# Nanobody mutations against a phage ABA sandwich domain

The target is a phage ABA sandwich domain-containing protein from Bacillaceae.

Target sequence: MKVKETINSLIAGIDGFSGISYKVHVDFYRNTFTVFEWGNKDNVTPFTPMERKRIGSMEEFKSEIYSLNIWEWERSYRKEEGIILDGMFWSIKLNTKGKIYESEGIECFPREWERFCQAVENLTGIPFR

Starting nanobody, numbered sequentially along the chain: QWQLVESGGGLVQAGGSLRLSCTASGFTLDFSPVGWYRQTAGNEREWVAFIGVFRTTAYADSVKGRFTISRDNAKNTVYLQMNSLKPEDTAVYYCATRQRGRGGPISWGQGTPVTVSS

Folding the sequences together gives this model.
């Protein structure tokens, strides 16, 4: 049986398919989340707060996050040759009681990436992809 | 108005060091990976170094061990420390980022020239 750390919060960012960037901040203590979005056509601040009615269950989201074992993900996911900034990039920060786990990538993803994105969409209703 | 501004280039003798800076104005680099590139006359722009949002780094083989990329989000600035410079490092150096969203344009600075003399 694996001892799981208490998760406090999760911050994730993604360059979306439609040219919209998303950031989600989930607070597991308060059972709340905040979504930020901004598009590549705006020259205003990159974080335009967008309050969304919570659509999914925070309890189901928390359970799925534990099942993804994010604390075991690599710190960086990218192709070995030259970095091209025109790809989709993403980042995840998982804050637990004992440690902060950070992972990021460009056009390269952990095995569980699609499950994570679906979990965020189920919770928030945003197309986190 | 947003822009990226490189600085710190100049003339240096082989074996010397320079520190380049890339500062954003009008927008924040907090959620942006940043790359350094360089270009010589008549050639394509060549990738040099990369730094991610959480400061993971990557380098072209030609500069590994000599160049170090870093970021200071409080100053909205990314640095390229260039040590043990060689004449082959002579180029115009550019920083670049994708300010937002896949499919958006890459934002480039104006470039800062570096000349390494033997």
């Amino acid at each position: 049986m694996k001892v799981k750390e208490t998760i406090n919060s999760l911050i994730a960012g993604i360059d979306g398919f439609s040219g919209i960037s998303y950031k989600v901040h989930v607070d597991f203590y308060r059972n709340t989340f905040t979504v930020f979005e901004w598009g590549n056509k705006d020259n205003v601040t990159p974080f335009t707060p967008m309050e969304r009615k919570r659509i999914g269950s925070m309890e189901e989201f928390k359970s799925e996050i534990y099942s993804l074992n994010i604390w075991e993900w690599e710190r960086s996911y990218r192709k070995e040759e030259g970095i091209i900034l025109d790809g989709m990039f993403w980042s995840i920060k998982l804050n637990t009681k004992g440690k902060i786990y950070e992972s990021e990538g460009i056009e390269c993803f952990p095995r569980e990436w699609e499950r994570f994105c679906q979990a965020v969409e189920n919770l928030t209703g945003i197309p986190f992809r | 108005q947003w822009q990226l501004v490189e600085s710190g280039g100049g003339l240096v003798q082989a074996g010397g060091s320079l520190r380049l800076s890339c500062t954003a104005s009008g927008f924040t680099l907090d959620f942006s990976p940043v790359g350094w590139y360089r270009q010589t006359a008549g050639n394509e722009r060549e990738w040099v170094a990369f730094i991610g949002v959480f400061r993971t780094t990557a380098y072209a083989d030609s500069v590994k061990g000599r160049f170090t990329i870093s970021r200071d989000n409080a100053k909205n600035t990314v640095y390229l420390q260039m040590n043990s410079l060689k004449p082959e490092d002579t180029a115009v150096y550019y920083c670049a980022t994708r300010q937002r969203g896949r499919g958006g344009p890459i934002s480039w600075g104006q470039g800062t020239p570096v000349t390494v003399s033997s």

All structures and mutation effects here are inferred from computational predictions, and none is measured.

## Design 1: T56R and G101L

The starting nanobody is the first reference. Its CDR2 residue T56 rests against target R75, S76 and E104, hydrogen bonding to E104 through both backbone and side chain. In CDR3, the G101 backbone bonds to target S21.

The pair seems to diminish predicted affinity greatly. No reliable pose emerges. Losing the threonine hydroxyl or crowding either site could be responsible.

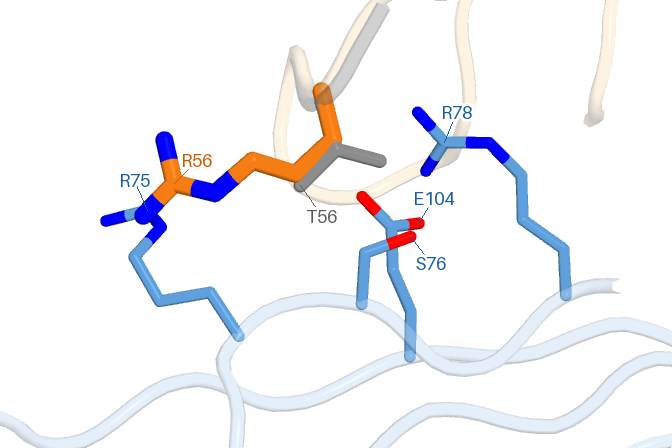
T56R overlaid on the reference pose near target R75, S76, R78 and E104, with the old side chain gray, the new one orange and target residues blue. Here and below, any dashes link polar atoms that lie close in one sampled model; the text goes by what most predictions agree on, which may be fewer bonds.

## Design 2: F54S and G101S

Binder F54 lies across target S91 to K93 and E102 to E104, and its backbone bonds to R75 and E104. Binder G101 bonds to target S21.

As a result of the two serines, predicted affinity decreases. The binder's placement is uncertain. Serine probably covers too little of the strand surface under the phenyl ring, although this design does not separate the mutations.

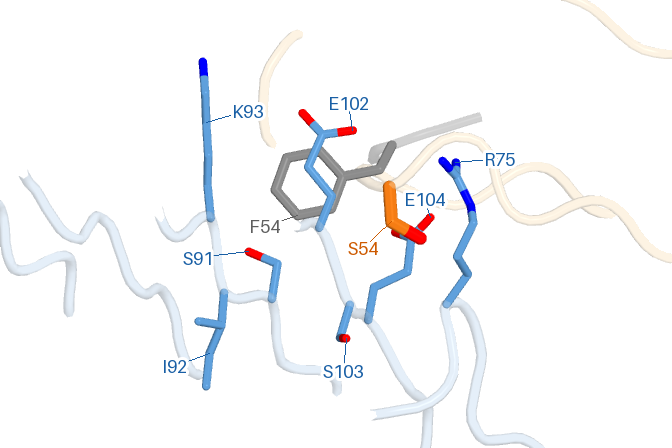
F54S overlaid on the reference pose, with target R75, S91 to K93 and E102 to E104.

## Design 3: G52K and T56R

Binder G52 only grazes target E104, the glutamate to which binder T56 hydrogen bonds.

Predicted affinity: a steep decline from the reference. The complex has no dependable geometry. Positive charges near a glutamate might look complementary, but these long side chains may not fit where CDR2 approaches the target so closely.

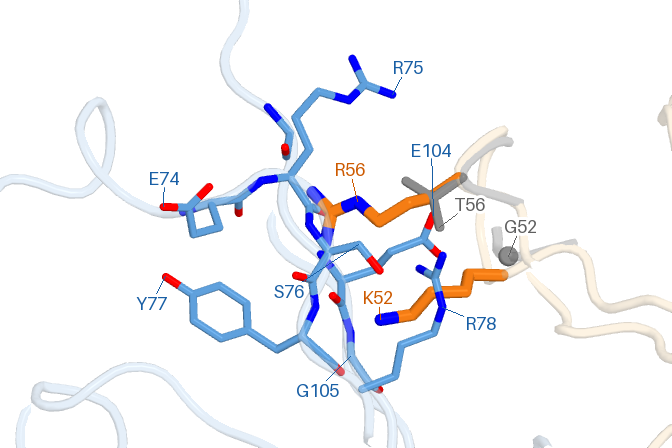
G52K and T56R overlaid on the reference pose, near target E74 to R78, E102 and E104.

## Design 4: R102W

In CDR3, R102 leans against target F17 and M88.

R102W seems to leave predicted affinity intact, and the reference stays. The tryptophan only brushes target D15 and N40, and binder F31 loses contact with target F47. The arginine's packing therefore appears dispensable.

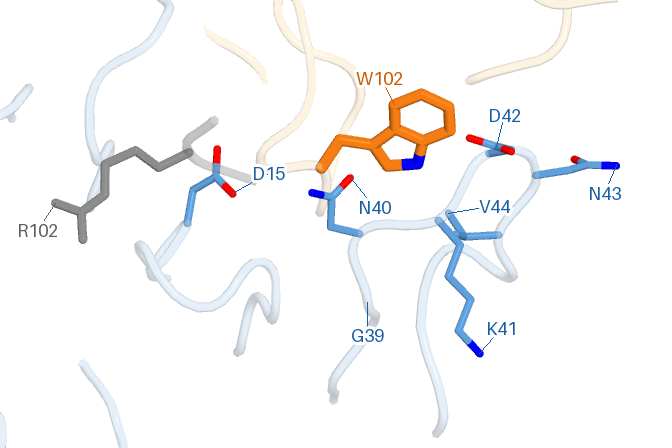
R102W with the old binder overlaid on the new pose, near target D15 and G39 to V44.

## Design 5: V53G

Binder V53 hydrogen bonds to target E104 through its backbone.

As a result of V53G, expected affinity falls sharply, and no convincing pose is found. Glycine can make the same backbone bond, so the valine likely supplies something else. Its β-branched side chain may hold CDR2 in a shape suited to the target strand, whereas glycine allows many conformations.

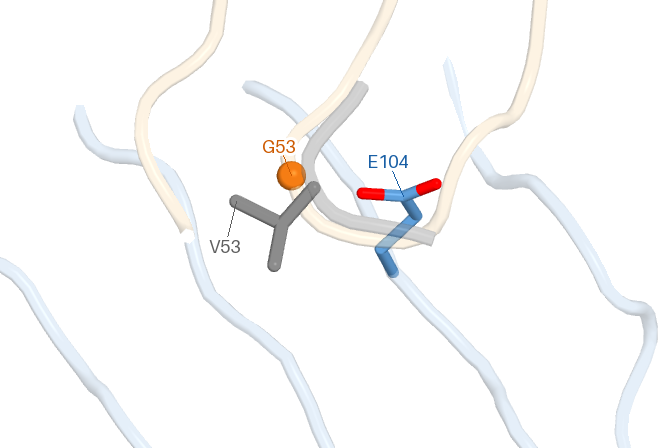
V53G overlaid on the reference pose beside target E104.

## Design 6: T28N and F54M

In CDR1, T28 makes only glancing contact with target P46. Binder F54 covers the target strands around S91 and E102.

Predicted affinity: no real departure from the reference, which is retained. Binder N28 has no consistent partner, and R100 stops packing against target N40. M54 keeps the backbone bonds to target R75 and E104 and still covers S91, E102 and E104. A sizeable nonpolar side chain apparently suffices here, even without a ring.

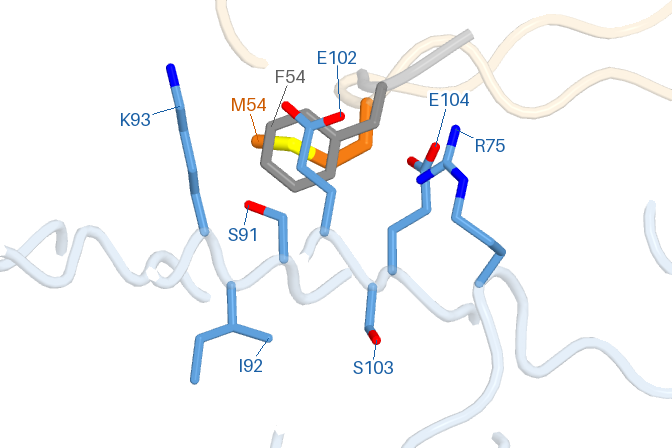
F54M with target R75, S91 to K93 and E102 to E104.

## Design 7: F54R and R102L

Binder F54 lies on a target patch that includes K93, E102 and E104, while binder R102 touches target F17 and M88.

Together these mutations seem to diminish modelled affinity severely, leaving the pose unresolved. Since position 102 tolerates tryptophan, F54R is the likelier cause, though it is not isolated. Arginine may be costly to bury near target R75 and K93, despite the neighbouring glutamates.

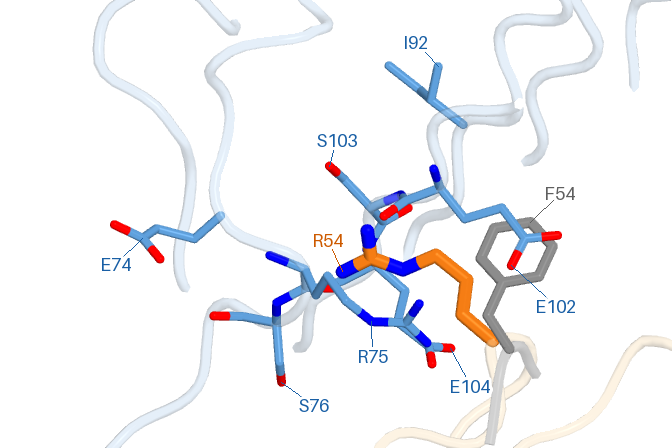
F54R overlaid on the reference pose, with target E74 to S76, I92 and E102 to E104.

## Design 8: V53R and F54H

Binder V53 and F54 both make backbone hydrogen bonds to target E104, and the F54 ring covers the adjacent strand surface.

As a result of this pair, predicted affinity decreases greatly. No trustworthy contacts can be assigned. Replacing neighbouring hydrophobic residues with polar ones plausibly disturbs both the shape and the packing of CDR2.

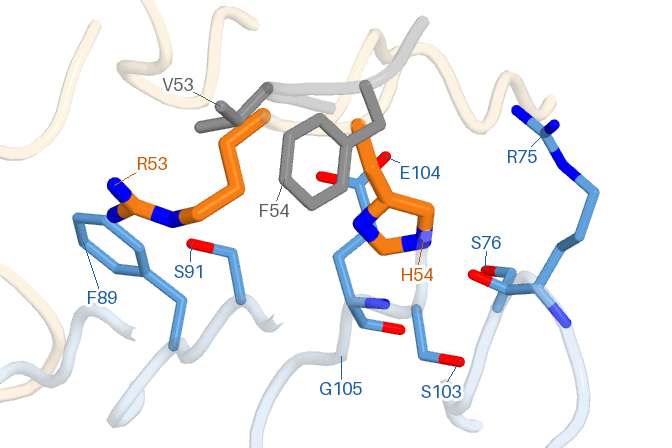
V53R and F54H overlaid on the reference pose, near target R75, F89, S91 and E104.

## Design 9: V53R

Binder V53, whose backbone bonds to target E104, now changes alone.

Predicted affinity: a decline from the reference. The binding mode is again uncertain. With both glycine and arginine disfavored, position 53 seems to need a compact hydrophobic side chain. The drop is milder than in design 8, suggesting that F54H adds its own penalty there.

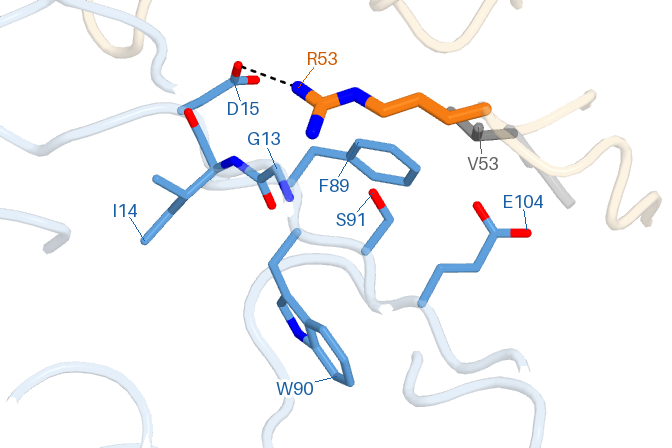
V53R with target G13 to D15, F89 to S91 and E104.

## Design 10: R98K and P105K

In CDR3, R98 hydrogen bonds to the backbone of target L85 and rests against D86. Binder P105 has no stable target contact.

The two lysines seem to enhance predicted affinity, and this design becomes the reference. K98 forms a salt bridge with target D15 and bonds to the G87 backbone, while K105 finds no lasting partner. Binder R100 also gains a salt bridge with D15 and loses its packing against target N40, and binder T56 gains a hydrogen bond to target R78. Charge pairing at D15 is a plausible explanation, but removing the proline may also help reshape the loop.

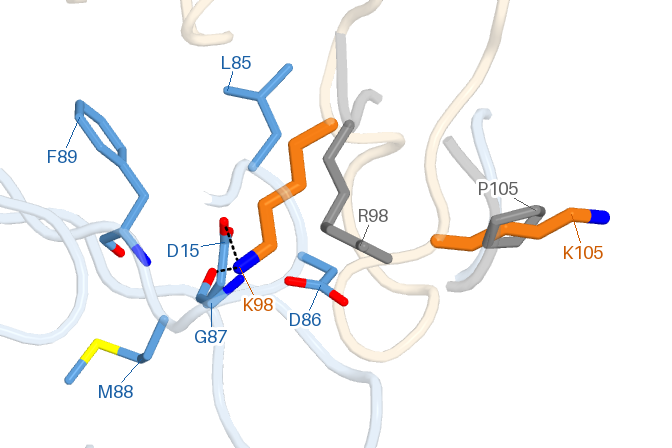
R98K and P105K with target D15 and L85 to F89.

## Design 11: R100L

In the new reference, binder R100 touches target W38 and forms a salt bridge with D15.

With R100L, predicted affinity holds, and the mutation is not carried forward. Leucine sits against target W38 and F89. Binder K98 gains contact with F89 as V53 loses it. Hydrophobic packing on these aromatic rings may compensate for the missing salt bridge.

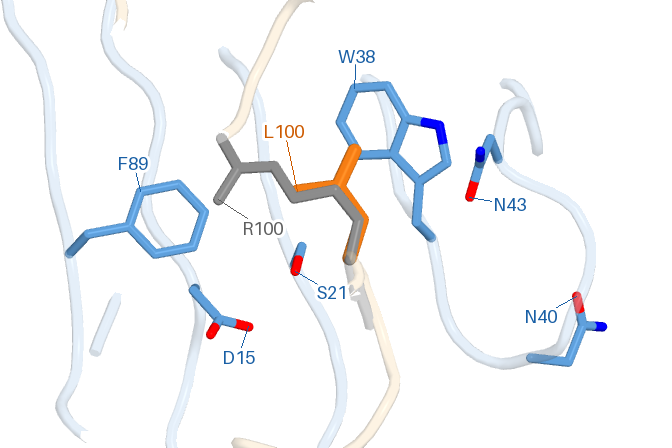
R100L near target D15, S21, W38 and F89.

## Design 12: F54H, T56E and Q99A

Binder F54 covers the target strands around S91 and E102, T56 hydrogen bonds to target R78 and E104, and Q99 has no persistent contact.

Predicted affinity: a large decline from the reference. H54 hydrogen bonds to target E102 and the I92 and S103 backbones, but no longer packs against S91 to K93. E56 forms a salt bridge with target R75 while losing the threonine's bonds, and binder T57 loses its backbone bond to target R78. The new polar contacts apparently cannot repay these losses, and E56 may also be repelled by target E104. No single mutation can be blamed.

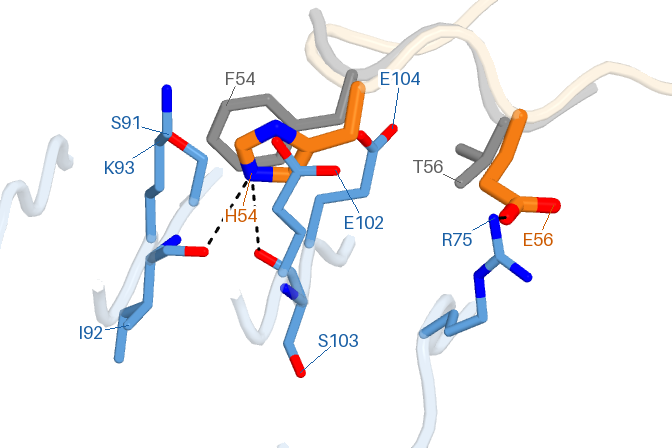
F54H and T56E with target R75, S91 to K93 and E102 to E104.

## Design 13: A96V and G101S

Binder A96 just reaches target L85, and the G101 backbone bonds to target S21 and N40.

The pair seems to leave computed affinity intact, so neither is kept. V96 packs against L85, while S101 loses the glycine's bonds and skims target W38. Binder R100 shifts from W38 to target G13 and S91. CDR3 appears able to trade contacts at little net cost, which points to F54S as the main liability in design 2.

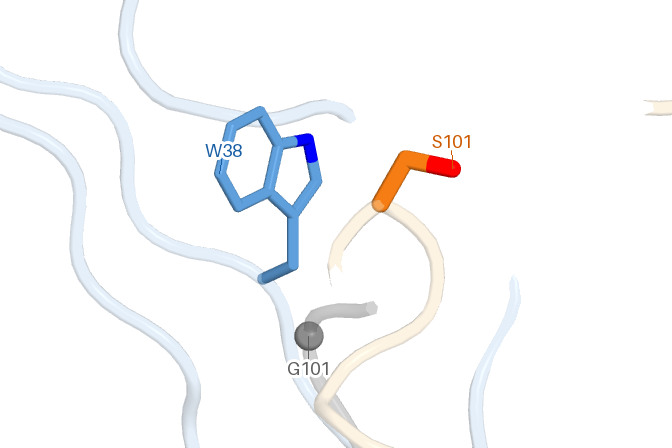
G101S with the old binder overlaid on the new pose, beside target W38.

## Design 14: F31W, F50E and F54Y

In the reference, CDR1 residue F31 scarcely meets target K23. Binder F50 lies against target R78, I83 and L85, and F54 covers the strands around target S91 and E102.

As a result of these mutations, predicted affinity increases, and all three join the reference. W31 spreads over target I11, K23, W38 and F47. E50 forms a salt bridge with R78 and still touches I83. Y54 preserves the backbone bonds and most of the phenylalanine's packing, while binder T57 loses its bond to R78. Broader aromatic coverage at 31 and charge complementarity at 50 are likely contributors, but neither is tested alone.

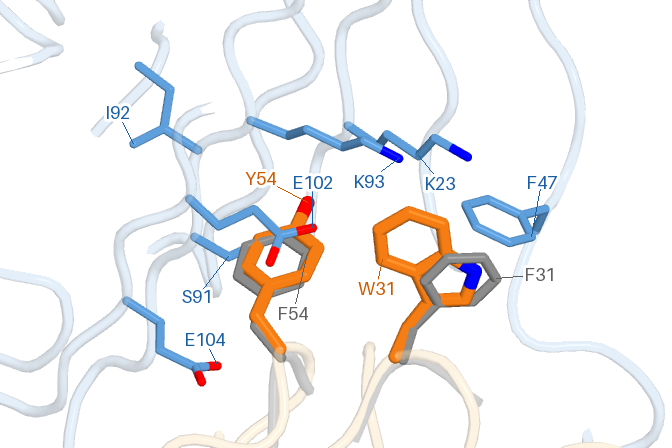
F31W and F54Y with target K23, F47, S91 to K93, E102 and E104.

## Design 15: G52N

Binder G52 makes only faint contact with target R78 and E104.

Predicted affinity: a sharp decline from the reference. The binder cannot be placed with confidence. This position may lack room for a side chain or need a backbone conformation that favors glycine. Either reading fits design 3, and suggests that a residue with little contact can still be essential.

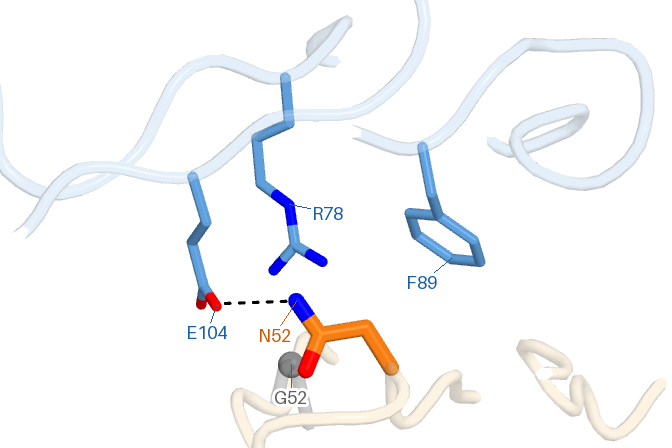
G52N with target R78, F89 and E104.

## Design 16: G101E

The backbone of binder G101 hydrogen bonds to target S21.

G101E seems to enhance predicted affinity greatly, and this design becomes the reference. E101 lies against target W38. Farther away, binder P33 gains contact with target I84, W47 with target E81, and E50 bonds to the target G82 backbone while losing its packing on I83. Binder R100 gives up W38 and its salt bridge with target D15.

The glutamate forms no salt bridge, so its own contacts hardly explain so large a gain. It may restrict CDR3 and settle the whole binder into a better position.

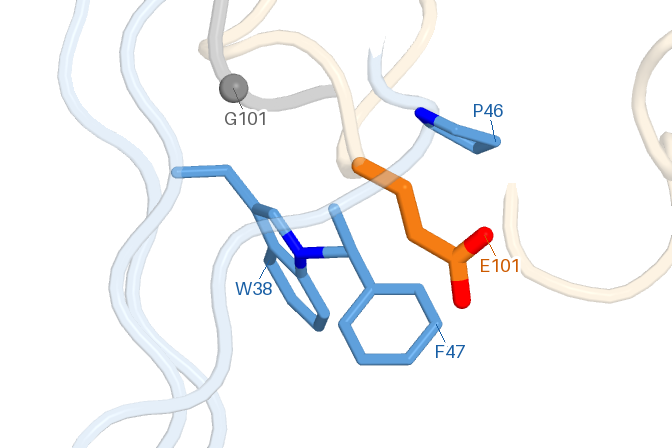
G101E with the old binder overlaid on the new pose, near target W38, P46 and F47.

## Design 17: K105Y

Binder K105 lightly touches target N40.

After K105Y, expected affinity holds, and lysine stays. The tyrosine packs against N40, but contact with this polar loop residue apparently adds little. A positive charge at 105 does not seem necessary.

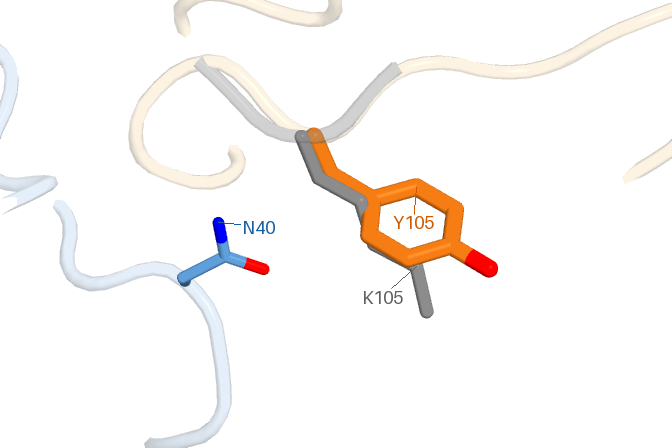
K105Y beside target N40.

## Design 18: T97V

Binder T97 is in marginal contact with target L85.

Predicted affinity: essentially no departure from the reference, which is retained. V97 also just grazes L85. Valine has nearly the shape of threonine, so the hydroxyl probably contributes little.

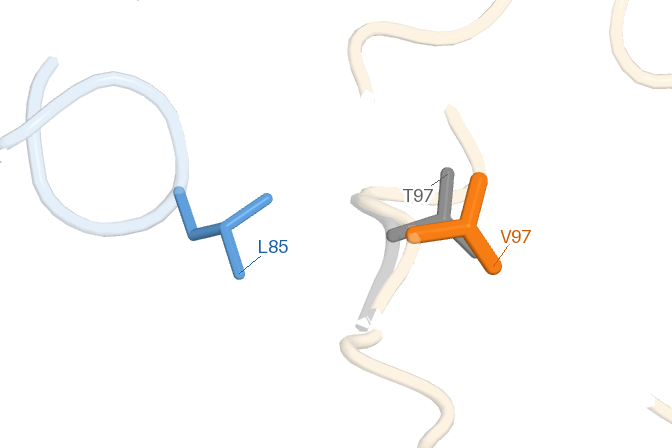
T97V beside target L85.

## The final design and what the target favors

Design 16 ranks best overall, with predicted affinity far above the start and a confidently modelled interface. It carries F31W, F50E, F54Y, R98K, G101E and P105K.

Final sequence: QWQLVESGGGLVQAGGSLRLSCTASGFTLDWSPVGWYRQTAGNEREWVAEIGVYRTTAYADSVKGRFTISRDNAKNTVYLQMNSLKPEDTAVYYCATKQRERGGKISWGQGTPVTVSS

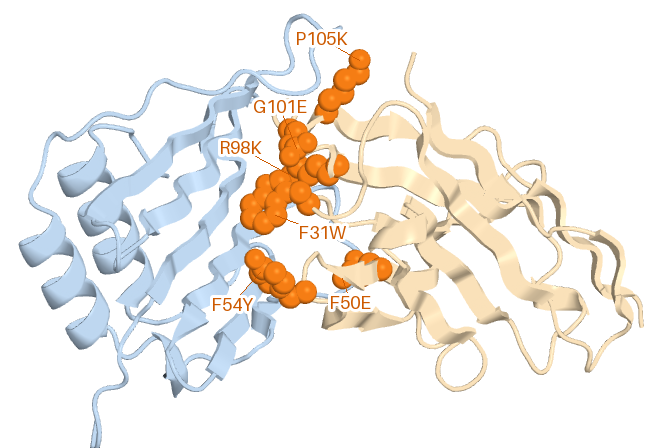
The whole final complex, with the target pale blue, the binder pale orange and side chains that differ from the start as orange spheres.

The predictions favor a CDR2 that holds its backbone against target E104. That means glycine at 52, a compact hydrophobic residue such as valine at 53, and a large, mostly nonpolar side chain at 54, where phenylalanine, methionine and tyrosine all fit. Threonine at 56 supplies hydrogen bonds to target R78 and E104.

Around this core, the favored designs pair binder E50 with target R78 and binder K98 with target D15, and lay W31 over target I11, G13 and K23, though each arrives alongside other mutations. Binder P33, Y37, W47 and I106 offer nonpolar surface to the target loop from E81 to L85. Glutamate at 101, against target W38, gives the clearest predicted gain from a single mutation. Binder positions 97, 100, 102 and 105 tolerate the replacements tried.

The predictions argue against adding a side chain at binder position 52 or placing glycine or arginine at 53. On the weaker evidence of combined mutations, they also disfavor serine, histidine or arginine at 54 and long charged residues at 56, even where an opposite charge lies nearby on the target.